User: The target is a bacterial DUF2262 domain-containing protein: MINEIIYDELLKQYAWSYEGIQFCWDEKPTDANVDTAKLLATNYHKNIDSIVTFIHNEILDWYGDVTIDEVKTRIGMPIIEPERDAVTYCEQTFDDTHIFSFVFWDDEFKDLHYFAIDG

The starting design is a 67-residue minibinder: NERKYIIKYAHRYLRRRARRGDSYPDYFYLYYLDYKLYVEILSDDEARVTVYLDGEVVDVFRVRLYR

In silico complex, binder last:
């Protein structure tokens, strides 16, 4: 399998699939941008439990009876836009009409903000 | 399903504009694939997007705004 940066016509962005994360940029990324994305991937996976806890707290009022394990399995592949400090879940399976997103204020995902259910 | 990607496109545009420090006009249009998107800024925190295809409204959704 070739792991290359391609321009995704649906996203209208340059996309790179790395370690189960889709990274996206508006312009073709530099080597430094890719290095930043690799660091973000490492930290996303390292801190996934706290990310999931944050998401769980934010979606509970919307979906009701949701467990942490359900969040882990149903949020789907993250799309990370390093230029925007944003994570988006277009493939979450809690419903078929919304996307989830949040903003991270550090590269360890310890300071998460602006969770949105848009749809 | 294109709907989720239309939402992401609108969200991406609005967030990039906010990060540049640009103010929003009260309303404006975006174009994505064959869709025309009518964006209305409802408040500091929310926009409404009306989606047109071939002159017909096919969807309406809300997007949170962040600065």
């Amino acid at each position: 399998m070739i792991n290359e940066i391609i321009y995704d016509e649906l996203l209208k962005q340059y996309a790179w699939s790395y370690e189960g994360i889709q990274f996206c940029w508006d312009e073709k990324p530099t080597d430094a941008n890719v290095d930043t994305a690799k660091l973000l991937a490492t930290n996303y996976h390292k801190n996934i439990d706290s990310i999931v806890t944050f998401i769980h707290n934010e979606i509970l009022d919307w979906y009701g009876d949701v467990t942490i394990d359900e969040v882990k399995t149903r949020i789907g592949m993250p799309i990370i836009e390093p230029e925007r400090d944003a994570v988006t879940y277009c493939e979450q399976t809690f419903d078929d009409t919304h996307i989830f997103s949040f903003v991270f204020w550090d590269d360890e995902f310890k300071d998460l903000h602006y969770f949105a259910i848009d749809g | 399903n294109e709907r989720k990607y239309i939402i992401k496109y609108a969200h991406r545009y609005l967030r990039r504009r906010a990060r540049r420090g640009d103010s929003y006009p009260d309303y404006f249009y975006l174009y994505y694939l064959d869709y025309k998107l009518y964006v209305e800024i409802l408040s500091d925190d929310e926009a409404r997007v009306t989606v047109y295809l071939d002159g017909e409204v096919v969807d309406v959704f809300r997007v949170r705004l962040y600065r």

Where do they meet?

Expert: The binder's first helix lies across a target sheet, covering I79, T88 and I99 and reaching the target loops around L11, R84 and D96. The binder's fourth strand runs along the target's C-terminal stretch, pairing backbones with G119. All structures and binding changes here come from a model's predictions, not from lab measurements.

User: What does the binder substitution F61S do?

Expert: It is predicted to be strongly deleterious. F61, in the fourth strand, rests against target G119. With serine the model cannot place the binder reliably, so the large ring may support this strand's position.

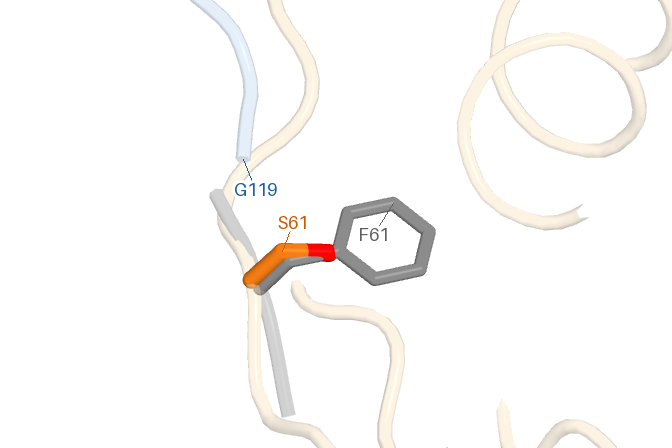
F61S beside target G119, with the old side chain gray, the new one orange and target residues blue. The close-ups each come from a single predicted structure, whose polar contacts are dashed; the text follows the consensus of the predictions, so the two can differ.

User: And Y32K, in the first strand?

Expert: This design is far less likely to bind, by the model. Y32 lies against target L10 and K12 and hydrogen-bonds to the L10 backbone. Lysine yields no dependable complex, perhaps because it removes the ring and brings positive charge near target K12.

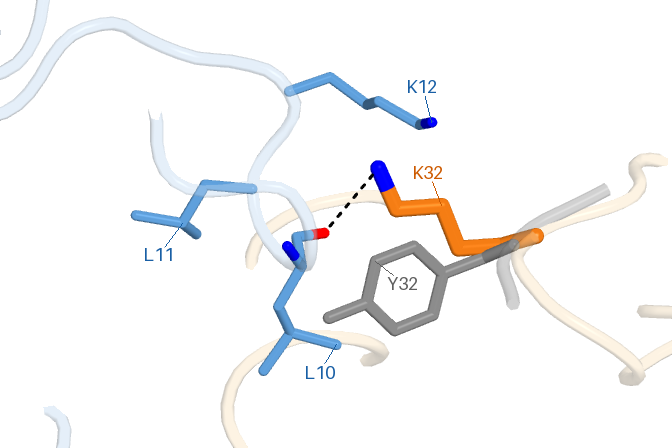
Y32K with target L10, L11 and K12.

User: What about R67H, at the C-terminus?

Expert: It is predicted to be neutral. Both side chains only graze target Y114. The starting design remains the parent sequence.

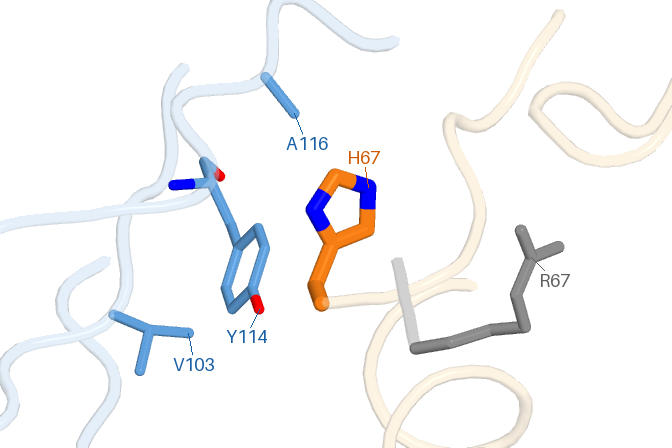
R67H near target V103, Y114 and A116, with the old binder overlaid on the new pose.

User: How do K4Y and F61L fare together?

Expert: The pair is predicted to be strongly deleterious. K4, early in the helix, hydrogen-bonds to the target backbone at C90 and Q92, while F61 meets target G119. No trustworthy arrangement emerges afterward, and neither substitution can be blamed alone.

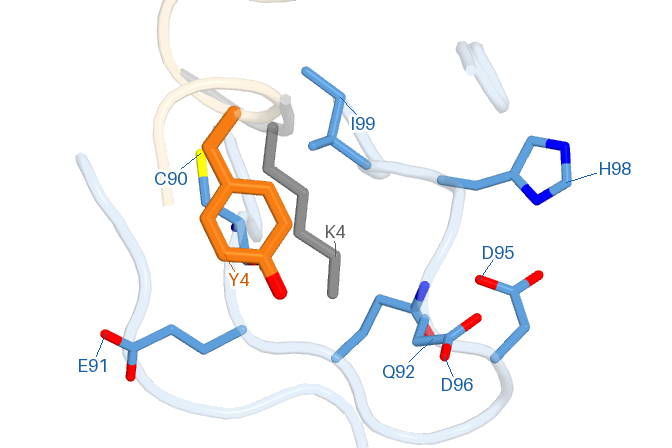
K4Y among target C90, Q92, D96 and I99.

User: And R67A?

Expert: The design is about as likely to bind, by the model. Alanine settles against target Y114, which arginine only brushes, but the parent sequence stays unchanged.

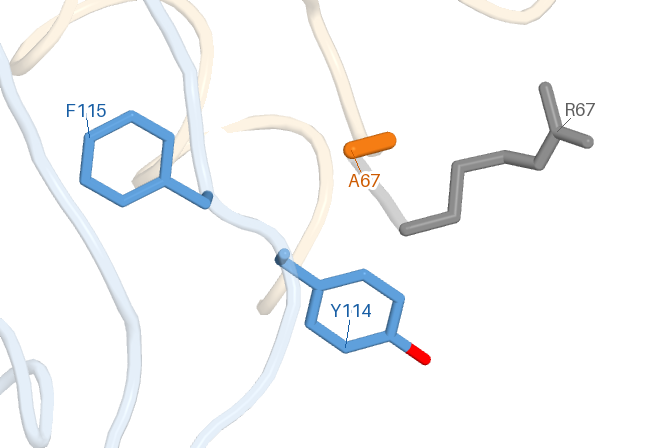
R67A near target Y114 and F115, with the old binder overlaid on the new pose.

User: What happens with K8F, in the helix?

Expert: It is predicted to be strongly beneficial. K8 sits among target L11, I79, T88 and C90, with a salt bridge to target E81 and a hydrogen bond to Q13. Phenylalanine gives up those polar bonds but keeps the packing and also rests against E81. This largely nonpolar patch probably suits a ring better than a charge. Nearby, binder H11 gains a hydrogen bond to target D118, while binder R12 loses its bonds to target K12 and D26. This design becomes the parent sequence.

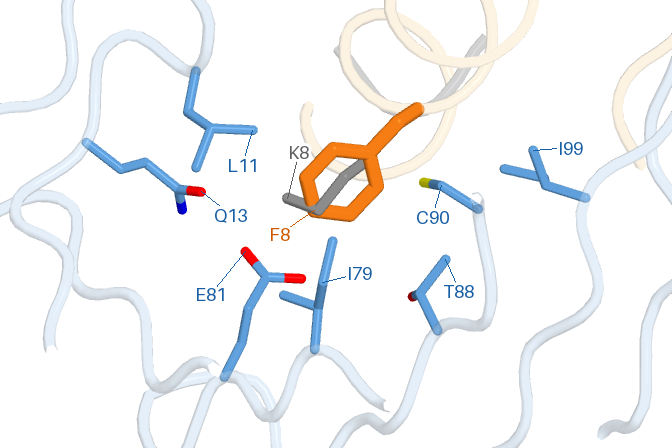
K8F among target L11, Q13, I79, E81, T88 and C90.

User: What about F8M with R12Q?

Expert: The model makes this design far less likely to bind. Methionine keeps most of the ring's partners. R12, a helical turn along, touches target Q13 and R84 and hydrogen-bonds to the L11 backbone; glutamine engages target E81 instead. Either substitution could be responsible.

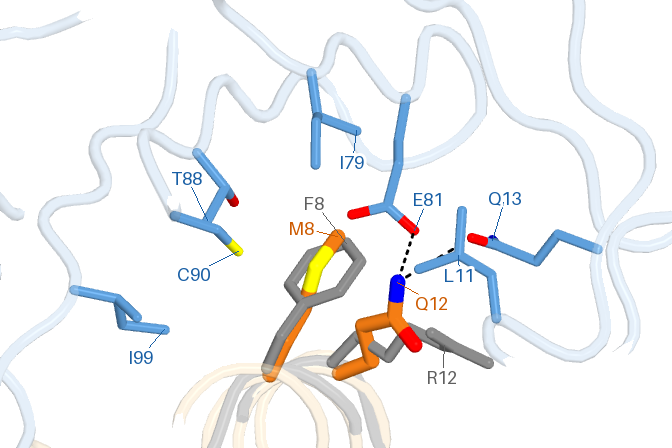
F8M and R12Q with target L11, Q13, I79 and E81.

User: And R12A alone?

Expert: It is predicted to be strongly deleterious. Alanine keeps contact and a backbone hydrogen bond with target R84, but loses target L11 and Q13. Binder H11 also loses its bond to target D118. Arginine's reach and polar tip apparently outweigh the like charge of R84.

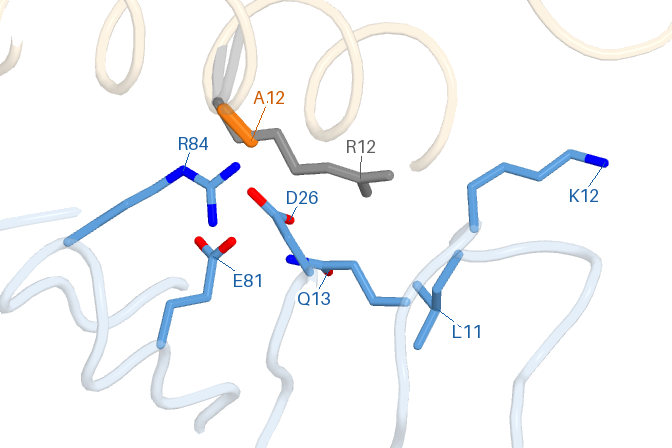
R12A with target L11, Q13 and R84.

User: What does F61H do?

Expert: It is predicted to be deleterious. Histidine still meets target G119, so the local contact doesn't explain the drop. Elsewhere, binder R3 loses its bond to the target T97 backbone, and binder R16 lets go of target D26 and R84.

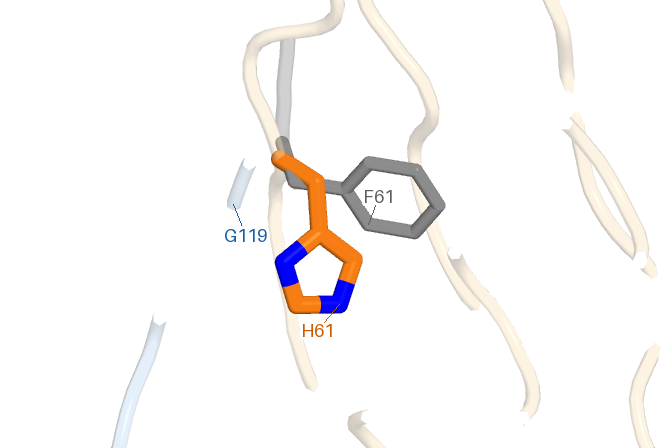
F61H beside target G119.

User: How about R16E with Y66V?

Expert: Together they are predicted to be neutral. Helix position 16 trades a salt bridge with target D26 for one with target R84, while binder R19 loses target R84 and D85. In the binder's tail, valine keeps target Y114 but drops A116 and the F115 backbone bond. Gains and losses may cancel, and neither substitution is kept.

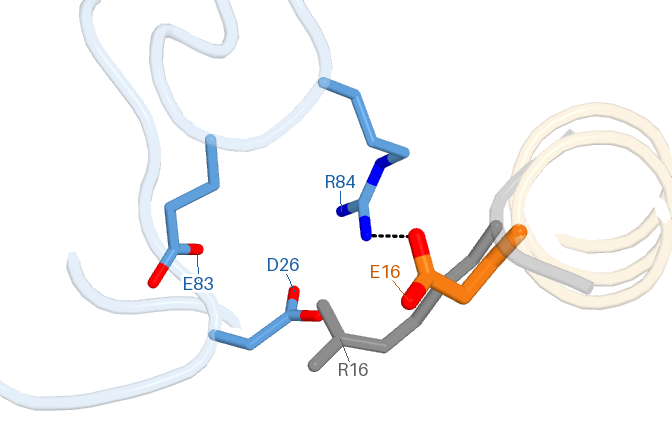
R16E near target D26, E83 and R84.

User: And R16N?

Expert: Binding is about equally likely, by the model. Asparagine loses the salt bridge to target D26 but hydrogen-bonds to target R84 without repelling it, plausibly an even trade. The parent sequence still carries only K8F.

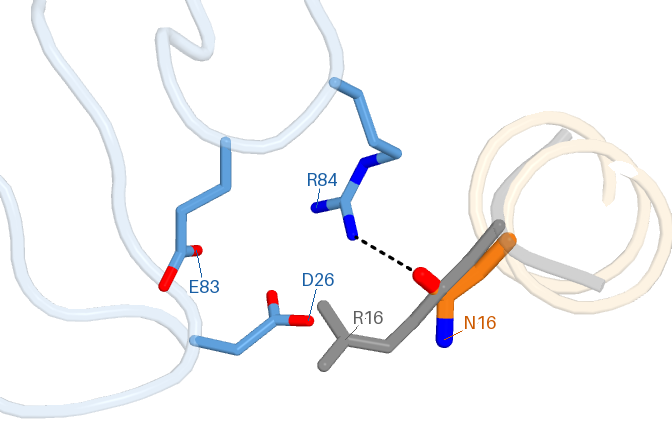
R16N near target D26, E83 and R84.

User: What about K4H with R19N?

Expert: This design is less likely to bind, by the model. Position 4 shifts its hydrogen bonds from the target backbone at Q92 and D95 to C90 and D96. Farther along the helix, R19 bonds to the target R84 backbone and pairs with D85, whereas asparagine holds no lasting contact. That loss may contribute, though it isn't isolated.

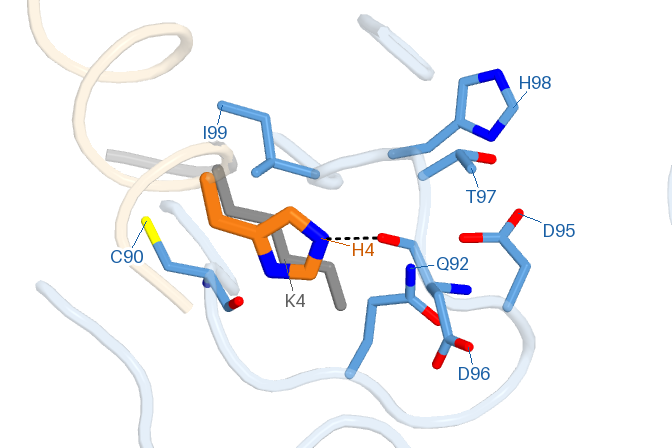
K4H among target C90, Q92, D95 and D96.

User: And N1M with R12F?

Expert: The combination is predicted to be strongly deleterious. Methionine loses N1's hydrogen bond to the target D96 backbone. Phenylalanine merely leans on target R84, without arginine's contacts to target L11 and Q13. This fits the R12A result, although N1M may share the blame.

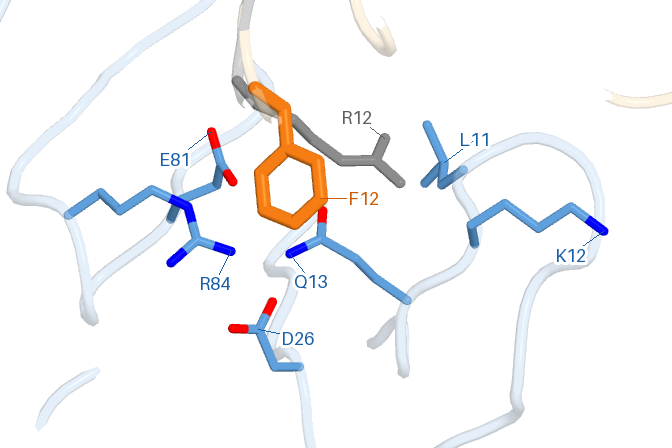
R12F with target L11, Q13 and R84.

User: What do Y5R and R19W do?

Expert: They leave the design far less likely to bind, by the model. Helix residue Y5 lies against target L10, L11 and C90 and hydrogen-bonds to E91; arginine retains only L10. Tryptophan loses R19's hold on target R84 and D85. Both losses could matter.

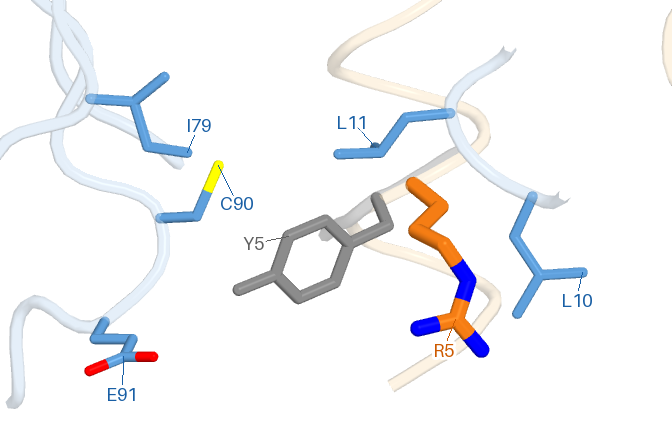
Y5R among target L10, L11, C90 and E91.

User: How does F8S fare?

Expert: It is predicted to be strongly deleterious. Serine loses target L11, I79 and E81 and only skims T88, C90 and I99. It is probably too small and polar for the space the ring fills.

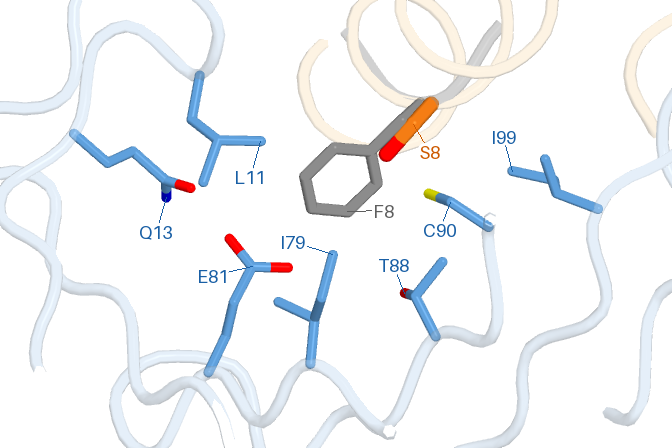
F8S among target L11, I79, T88, C90 and I99.

User: And H11K with Y66F?

Expert: This design is more likely to bind, by the model. In the helix, lysine replaces histidine's hydrogen bond to target D118 with a salt bridge and close packing. F66 keeps target Y114 but loses A116 and the F115 backbone bond. Binder R12 also gains hydrogen bonds to target Q13 and the K12 backbone. The new charge pair is a plausible cause, but neither substitution appears alone. Both join the parent sequence.

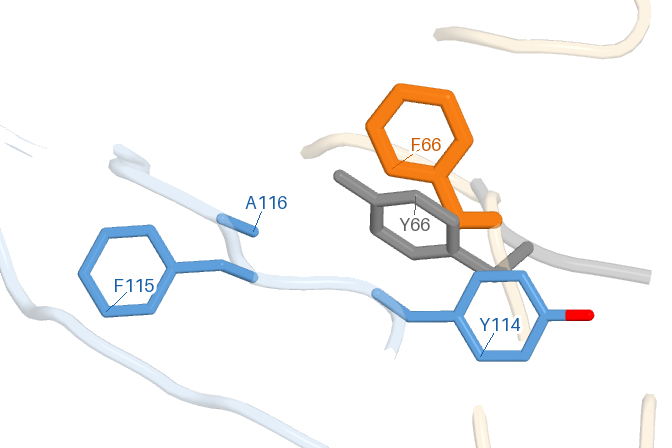
Y66F beside target Y114, F115 and A116.

User: Which design is best overall?

Expert: The one carrying K8F, H11K and Y66F, which the model places confidently and finds far more likely to bind than the start: NERKYIIFYAKRYLRRRARRGDSYPDYFYLYYLDYKLYVEILSDDEARVTVYLDGEVVDVFRVRLFR

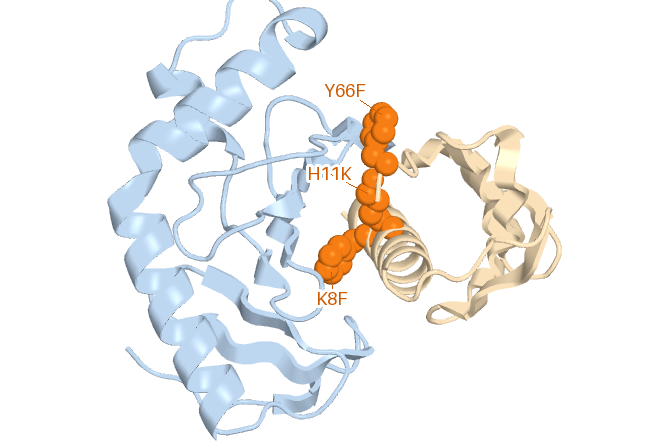
The final complex, with the target pale blue, the binder pale orange and side chains that differ from the start as orange spheres.

User: So what does this target want from a binder?

Expert: The predictions favor a helix with phenylalanine at position 8, filling the patch around target L11, I79 and C90, and arginine at 12, reaching target Q13 and the neighboring backbone. Lysine at 11, opposite target D118, looks useful, as does keeping K4, Y5 and R19, though that evidence comes from paired substitutions.

Outside the helix, they favor tyrosine at 32 against target L10 and phenylalanine at 61 against target G119. Binder positions 16 and 67, and probably 66, tolerate change. The predictions argue against lysine or serine at 8, trimming 12 to alanine, lysine at 32, and serine or histidine at 61.